The target is a Barstar (barnase inhibitor) domain-containing protein from Pseudomonadota.

Target sequence: MNLILENTNQVPYFTNMKLVFSALSISAADYDWYVSDIETNYSTNELSQDDNWISGENLSKFLEVNDIQFIWAVFSAFPRNYRSQIQCSPYIEGNPDYWCGKELLPQLSDALFEIACWDSSAIILVGLPPESEAAFTLRYPDTRSLISAAR

Starting nanobody, numbered sequentially like the target: QVQLQESGGGLVQPGGSLRLSCAASGDTSNVVRYGWYRQAPGHQRELVAVKSSTGYIFYTESVKGRFTISRDNARKMVYLQMNSLKPEDTAVYYCNAKAPEPVGSRRTAVRYWGQGTQVTVSS

Structure prediction before any mutation:
Amino acid sequence: MNLILENTNQVPYFTNMKLVFSALSISAADYDWYVSDIETNYSTNELSQDDNWISGENLSKFLEVNDIQFIWAVFSAFPRNYRSQIQCSPYIEGNPDYWCGKELLPQLSDALFEIACWDSSAIILVGLPPESEAAFTLRYPDTRSLISAAR
Amino acid sequence: QVQLQESGGGLVQPGGSLRLSCAASGDTSNVVRYGWYRQAPGHQRELVAVKSSTGYIFYTESVKGRFTISRDNARKMVYLQMNSLKPEDTAVYYCNAKAPEPVGSRRTAVRYWGQGTQVTVSS
Repeated sequence: MNLILENTNQVPYFTNMKLVFSALSISAADYDWYVSDIETNYSTNELSQDDNWISGENLSKFLEVNDIQFIWAVFSAFPRNYRSQIQCSPYIEGNPDYWCGKELLPQLSDALFEIACWDSSAIILVGLPPESEAAFTLRYPDTRSLISAAR
Repeated sequence: QVQLQESGGGLVQPGGSLRLSCAASGDTSNVVRYGWYRQAPGHQRELVAVKSSTGYIFYTESVKGRFTISRDNARKMVYLQMNSLKPEDTAVYYCNAKAPEPVGSRRTAVRYWGQGTQVTVSS
């Protein structure tokens, strides 16, 4: 089941990826990532705003030392050391597919799962492993199915 | 398909005000947000303000309370009102638009940029 967390006081602020990974009971370092459609609350030399690959180790290190909020972003998870040419970058801002009431798959067909940061006010989780889905819902009981948030 | 042209930059004293304008042309019907970015020499381009099609507005922390982004949809104009200007606001300011565009059977977001307008804050 695809999930959304929004409209809750269960988090100090949304789109804090350190807290999101903790709630999922996964480490960013367990995967490699393609990160796209990035907008953050401040700029840093340690994170490119261009759509690109980042290793799970580097993402984990970045999140350990930076308390940054993603206004927009799509994090596409892949096996460690996986790389490919991405022809059509995933995007979240203005993408009606997240809101159409249909069950969504990760925008990149080879991605294991997808995490999207929406407008600094929601986290959307697509195609999660069952154990991470359960962990996130247990940690944040206000979590809903993505289909139920159609609009 | 979207073209953006900034204007309104110039030289101003600290504490002064400027209003930047951005004229959008071409096929703007799918633009999902407009924003203002700035780049000082030797720095990365950074977000200043963005206004989404849902009406949500973000400002970078250093400009909150001083800058205001607004739109005039009828005239296809985006504005940045800059008050209480500081020397650290000196930069080239860029208007930006984001719109989904087709790539085969899928879509991806494309960002359109203007050529920029220089803002200089010095005594």

Every structure and every effect on binding described here is predicted by computation, and none is measured.

## A109Q

The binder's A109, in CDR3, rests against target Y91. What happens when it becomes glutamine?

The substitution is expected to enhance affinity, making this mutant the best design so far. The pose shifts, and Q109 lies against target D51, hydrogen bonding through its backbone. Binder R33 leaves target E93 and gains D37, the I38 backbone and W72. The benefit may come from this wider rearrangement more than from the glutamine's amide.

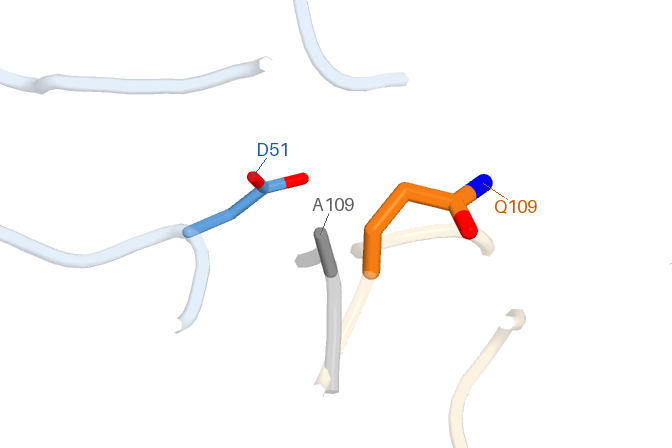
A109Q near target D51, with the old binder laid onto the new pose, the old side chain gray, the new one orange and target residues blue. Dashes in these pictures mark polar contacts in a single prediction; the discussion ignores those that don't recur across predictions.

## Y56W

In CDR2, Y56 packs against target W72 and D119 and hydrogen bonds to D119. How does tryptophan compare?

It is predicted to destabilize the complex greatly, so tyrosine stays. W56 touches only target I71, and in the shifted pose binder R33 loses the contacts it had just gained. Losing the hydroxyl that paired with D119, while adding a bulkier ring, probably explains the move.

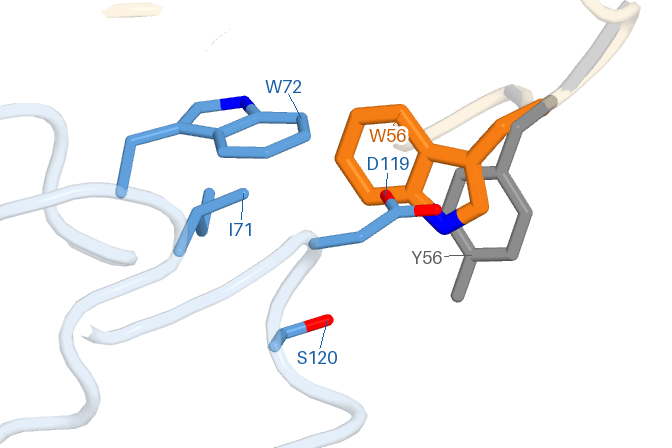
Y56W with target I71, W72, D119 and S120, the old binder laid onto the new pose.

## R33E

R33, in CDR1, forms salt bridges with target D37 and E39, hydrogen bonds to the backbone of D37 and I38, and lies against W72. What does reversing its charge do?

A large reduction in affinity is expected, and the mutant is dropped. No reliable binding arrangement emerges. Glutamate would likely repel the two carboxylates, and it cannot donate hydrogen bonds as arginine does.

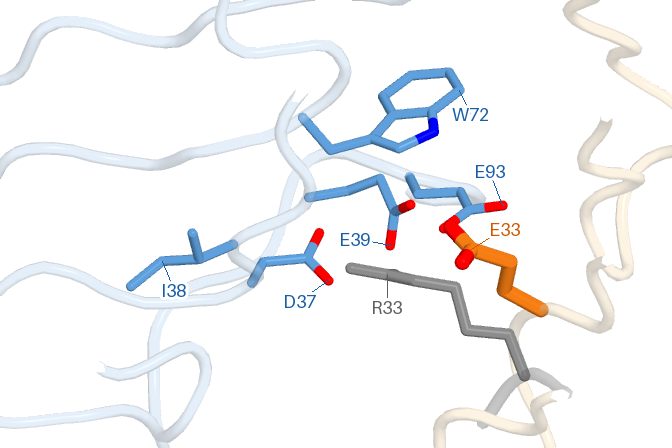
R33E with target D37, I38, E39, W72 and E93.

## F58I

F58, in CDR2, leans on target I71. What if isoleucine takes its place?

The complex is predicted to be much less stable, and F58 is kept. I58 still touches I71, but the binder shifts and its R33 loses the salt bridge to target D37 and the contact with W72. The flat ring may set a spacing that a shorter, branched side chain cannot.

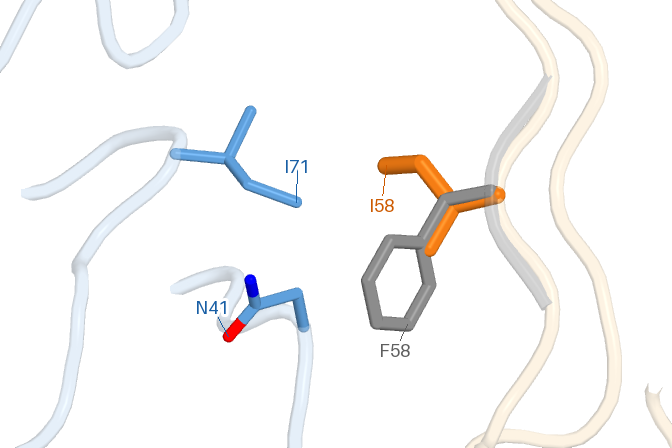
F58I with target N41 and I71, the old binder laid onto the new pose.

## R33Y

Binder R33 both pairs with target D37 and E39 and packs against W72. How does tyrosine fare there?

R33Y is expected to reduce affinity sharply and is discarded. The binder has no dependable placement on the target. A ring could in principle pack against W72, but it offers no positive charge, which suggests that the acidic pair needs more than the absence of repulsion.

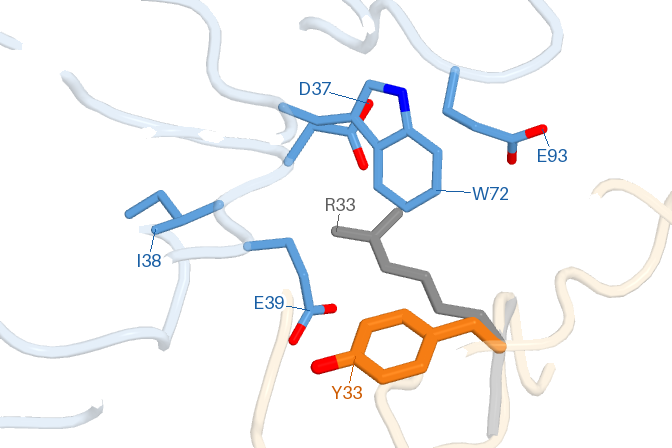
R33Y with target D37, I38, E39, W72 and E93, the mutant laid onto the earlier design's pose.

## R33N and R107Q

R33 engages target D37, I38, E39 and W72, while R107 in CDR3 only grazes target C88 and S89. What follows when both become neutral amides?

Together they are predicted to destabilize the complex severely, and neither is kept. In a different pose, N33 hydrogen bonds to the target's G94 backbone, and Q107 pairs backbone to backbone with Q87 and S89. The earlier R33 mutants make that arginine's loss the likelier cause, though R107Q is not tested alone.

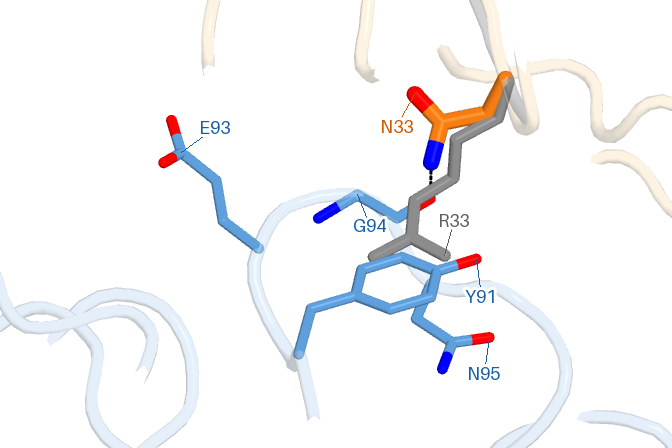
R33N with target Y91, E93, G94 and N95, the old binder laid onto the new pose.

## Y56R

Binder Y56 touches target W72 and hydrogen bonds to D119. What is the effect of arginine here?

It is predicted to stabilize the complex, and the mutant, which also carries Q109, becomes the best design so far. R56 forms a salt bridge with target D119 and packs against W118, while binder V50 gains contact with target E39. Arginine probably suits this spot because it can lie along an aromatic ring while presenting its charge to a carboxylate.

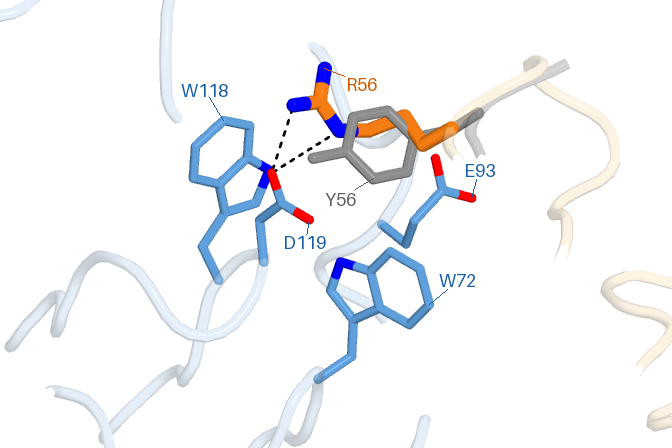
Y56R with target W72, E93, W118 and D119.

## P102L

P102, in CDR3, has no lasting contact with the target. Does leucine change anything?

Predicted affinity is about the same, so proline remains. L102 makes no lasting contact either. Elsewhere, binder T108 gains a hydrogen bond to target D51 while K98 and Q109 lose bonds to it, among other exchanges that appear to cancel out.

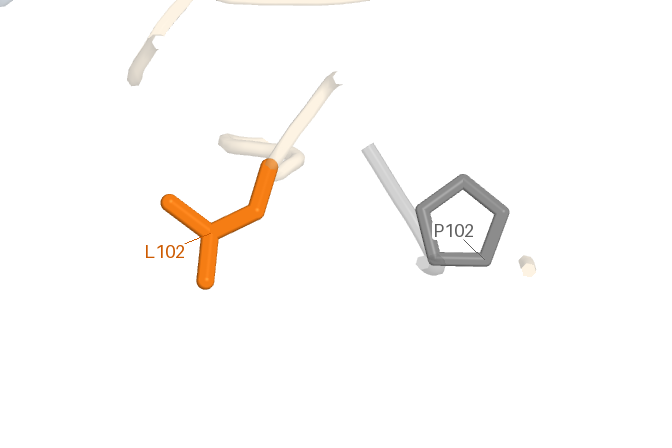
P102L, with the old binder laid onto the new pose and no target residue close enough to draw.

## S105N

S105, also in CDR3, just brushes target Q87. What does asparagine do in its place?

The modelled complex is about as stable as before, and S105N is not adopted. N105 likewise only brushes Q87. Exchanging small polar residues at the rim probably alters little.

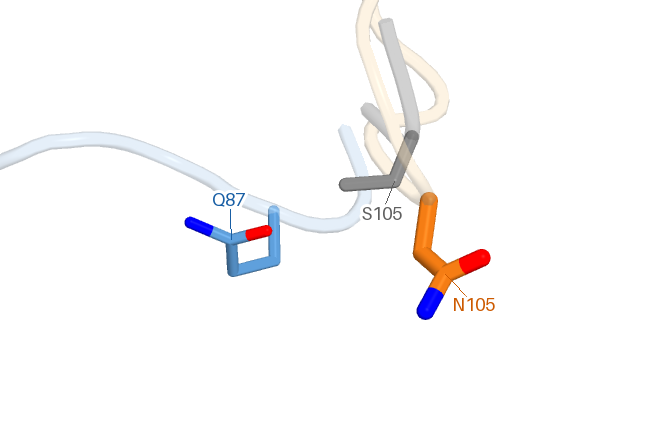
S105N beside target Q87.

## P100V and R107P

In CDR3 of the best design so far, P100 has no consistent partner, while R107 packs against target C88 and makes backbone hydrogen bonds with Q87 and S89. What results from valine at 100 and proline at 107?

The pair is expected to leave affinity roughly unchanged and is not carried forward. The pose differs, with V100 against target Y91 and G94 and P107 grazing Y91. Proline lacks a backbone NH, which may undo the old pairing, and the new packing may compensate.

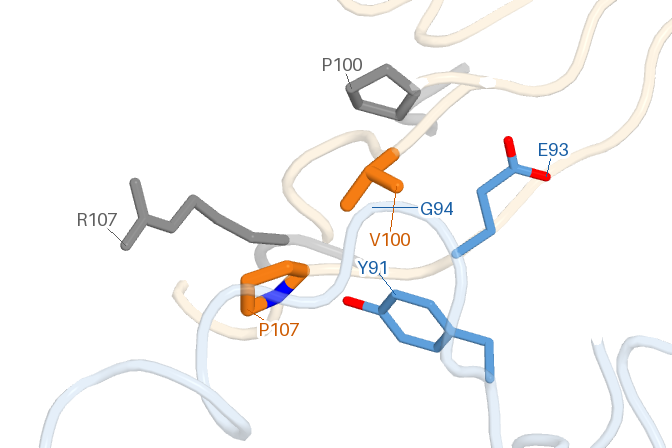
R107P and P100V with target Y91, E93 and G94, the old binder laid onto the new pose.

## S52H

S52, in CDR2, sits against target E93 and hydrogen bonds to it. How does histidine behave there?

Affinity is expected to fall steeply, so serine stays. H52 hydrogen bonds to target E39, W72 and E93, but the pose shifts and binder R33 loses bonds to D37 and I38 and its packing on W72. The larger ring seems to win its contacts at R33's expense.

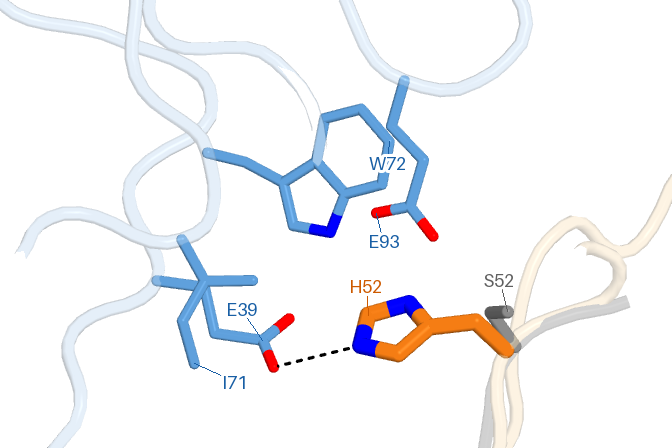
S52H with target E39, I71, W72 and E93, the old binder laid onto the new pose.

## V50K

V50, in CDR2, nestles against target E39 and W72. What happens with lysine?

The prediction is a strongly destabilized complex, and V50 is retained. The binder docks differently, with K50 touching target E39 and I71 but forming no salt bridge. A nearby acid is apparently not enough to accommodate a long, charged side chain where a compact nonpolar one fits.

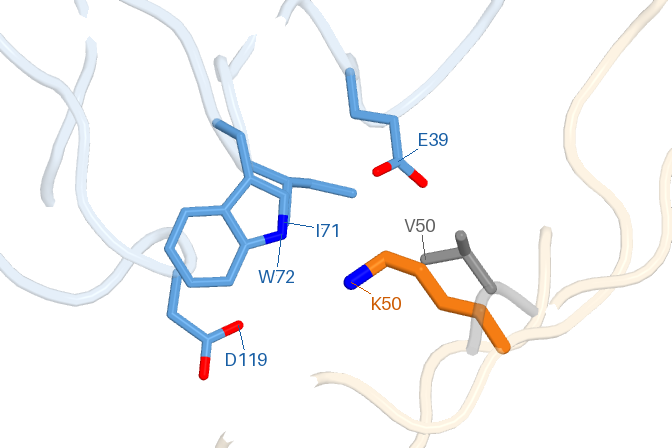
V50K with target E39, I71, W72 and D119.

## R56L

Binder R56 lies against target W118 and forms a salt bridge with D119. What does leucine do here?

R56L is expected to reduce affinity greatly and is set aside. L56 packs against target W72 and E93 instead, and the binder's framework residue Y37 loses contacts with target T40, S43 and Q49. Both leucine and tryptophan miss D119, whereas tyrosine and arginine bond to it, so that polar link probably matters.

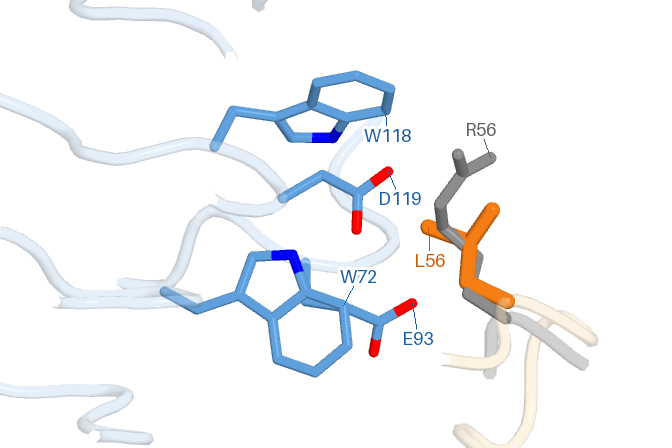
R56L with target W72, E93, W118 and D119.

## Q109Y and R111K

In CDR3, Q109 hydrogen bonds to target D51 through its backbone. R111 forms a salt bridge with target E39 and hydrogen bonds with I38, Q49 and D50. How do tyrosine and lysine perform in their places?

The double substitution is predicted to stabilize the complex and, with R56 retained, gives the new best design so far. Y109 keeps the D51 bonds, and K111 keeps E39, Q49 and D50. Binder residues 111 and 33 both lose their bonds to the I38 backbone. These contacts do not explain the gain, and neither substitution can be credited alone.

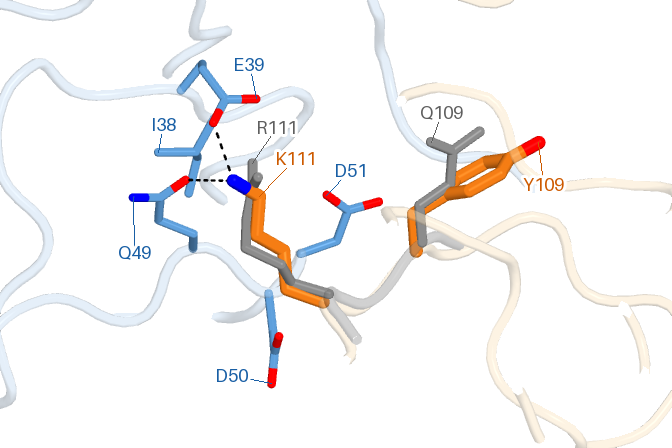
R111K and Q109Y with target I38, E39, Q49, D50 and D51.

## F58N and T108G

Binder F58 rests on target I71, and T108 in CDR3 rests on target I86. What comes of asparagine at 58 and glycine at 108?

Much weaker affinity is expected, and both are dropped. The mutant yields no trustworthy pose. Each substitution removes surface that covered an isoleucine, and glycine may also loosen the loop. F58I already suggests that the ring matters, but the share due to T108G is unknown.

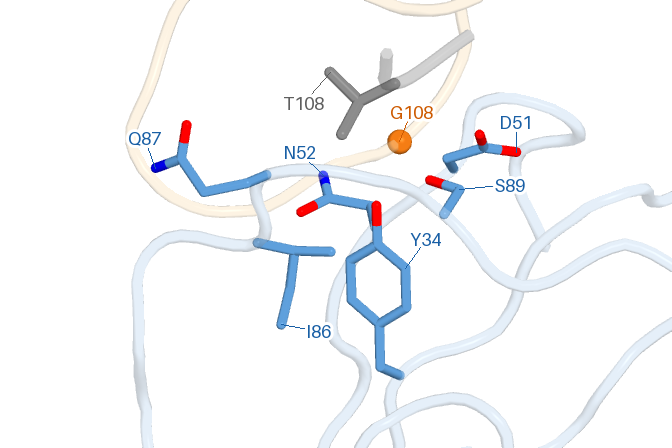
T108G with target Y34, D51, N52, I86, Q87 and S89, the mutant laid onto the earlier design's pose.

## T54L

T54, in CDR2, hydrogen bonds to target E93. What if it becomes leucine?

This is predicted to destabilize the complex heavily, so threonine stays. The binder cannot be placed with any certainty. Leucine has no hydroxyl and would probably crowd the carboxylate with nonpolar bulk.

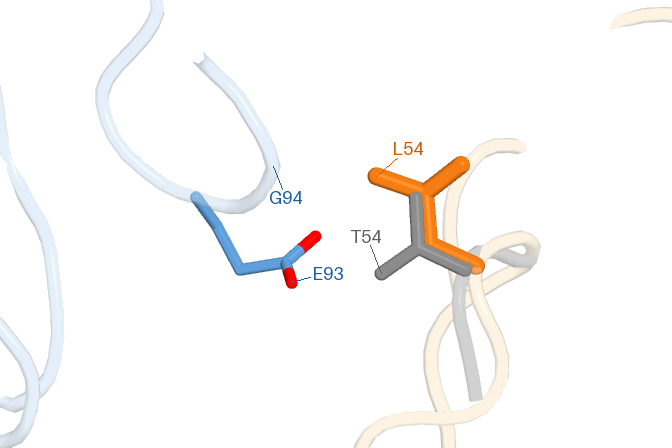
T54L with target E93 and G94, the mutant laid onto the earlier design's pose.

## R106K and Y109W

In CDR3, R106 packs against target Q85 and Q87, and the Y109 backbone bonds to target D51. What do lysine and tryptophan do together?

They are expected to reduce affinity drastically, and neither is adopted. No credible arrangement is found. Lysine may cover the glutamines less well, or tryptophan may be too bulky beside D51, but this mutant cannot distinguish the two.

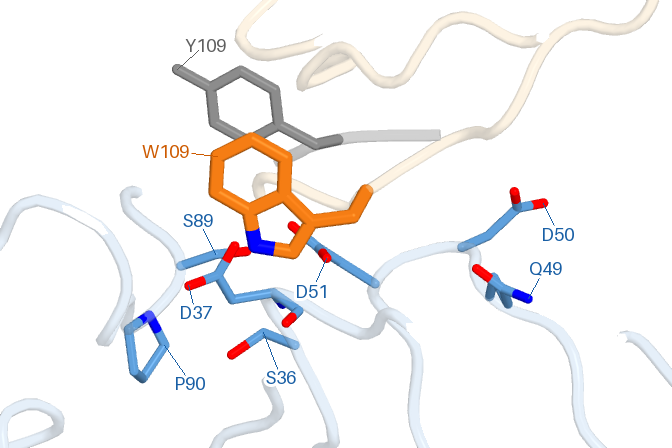
Y109W with target S36, D37, Q49, D50, D51, S89 and P90, the mutant laid onto the earlier design's pose.

## Y109A

Binder Y109 holds target D51 through backbone hydrogen bonds. What happens on returning to the original alanine?

Little change in affinity is expected, and tyrosine is retained. The pose is different, with A109 back against target Y91. Alanine does less well than glutamine in the starting design, so the effect of this position seems to depend on the rest of the binder, now carrying R56 and K111.

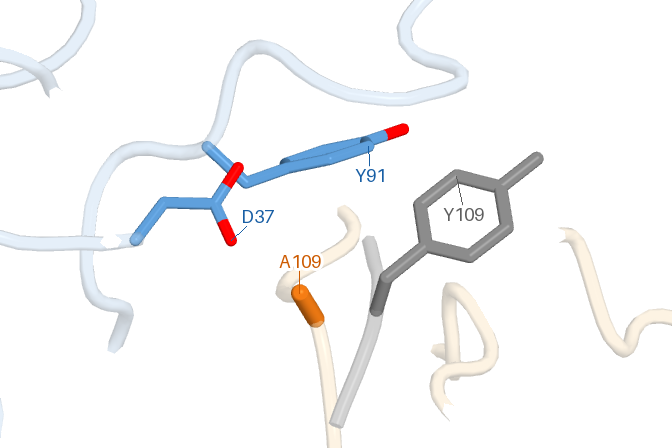
Y109A with target D37 and Y91, the old binder laid onto the new pose.

## What the target wants

The best design overall carries Y56R, A109Y and R111K. It is predicted to bind much more strongly than the starting nanobody, with a confidently modelled interface.

Final sequence: QVQLQESGGGLVQPGGSLRLSCAASGDTSNVVRYGWYRQAPGHQRELVAVKSSTGRIFYTESVKGRFTISRDNARKMVYLQMNSLKPEDTAVYYCNAKAPEPVGSRRTYVKYWGQGTQVTVSS

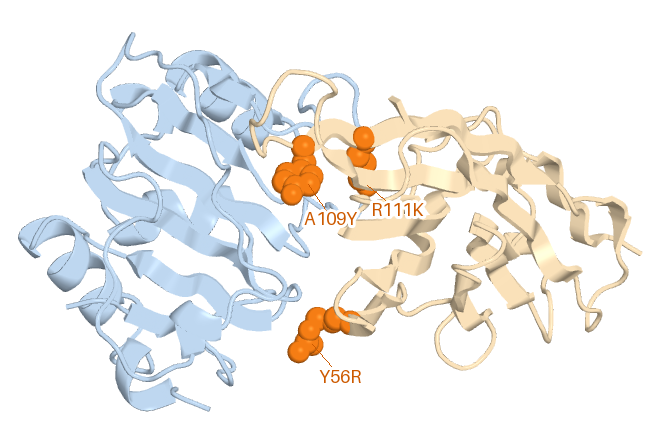
The whole final complex, with the target pale blue, the binder pale orange and side chains that differ from the start as orange spheres.

The predictions favor positive charges placed against the target's acids: binder R33 at D37 and E39, and R56 at D119, beside W118. K111 at target E39 and K98 at D51 follow the same pattern, though neither is tested alone. In CDR2, they favor small hydroxyl side chains at 52 and 54 for target E93, a compact nonpolar residue at 50 against E39 and W72, and an aromatic ring at 58 on I71.

In the final model, binder positions 107 and 109 hydrogen bond through their backbones, to target Q87 and S89 and to D51 respectively. Framework residues Y37 and Q44 to L47 line the target loop from E39 to S43. Binder positions 102 and 105 appear tolerant, with no predicted gain from the substitutions tried.

The predictions argue against removing the charge at 33, losing the link from 56 to D119, enlarging 50, 52 or 54, and giving up the ring at 58. New contacts are a poor trade when they pull R33 away from its partners.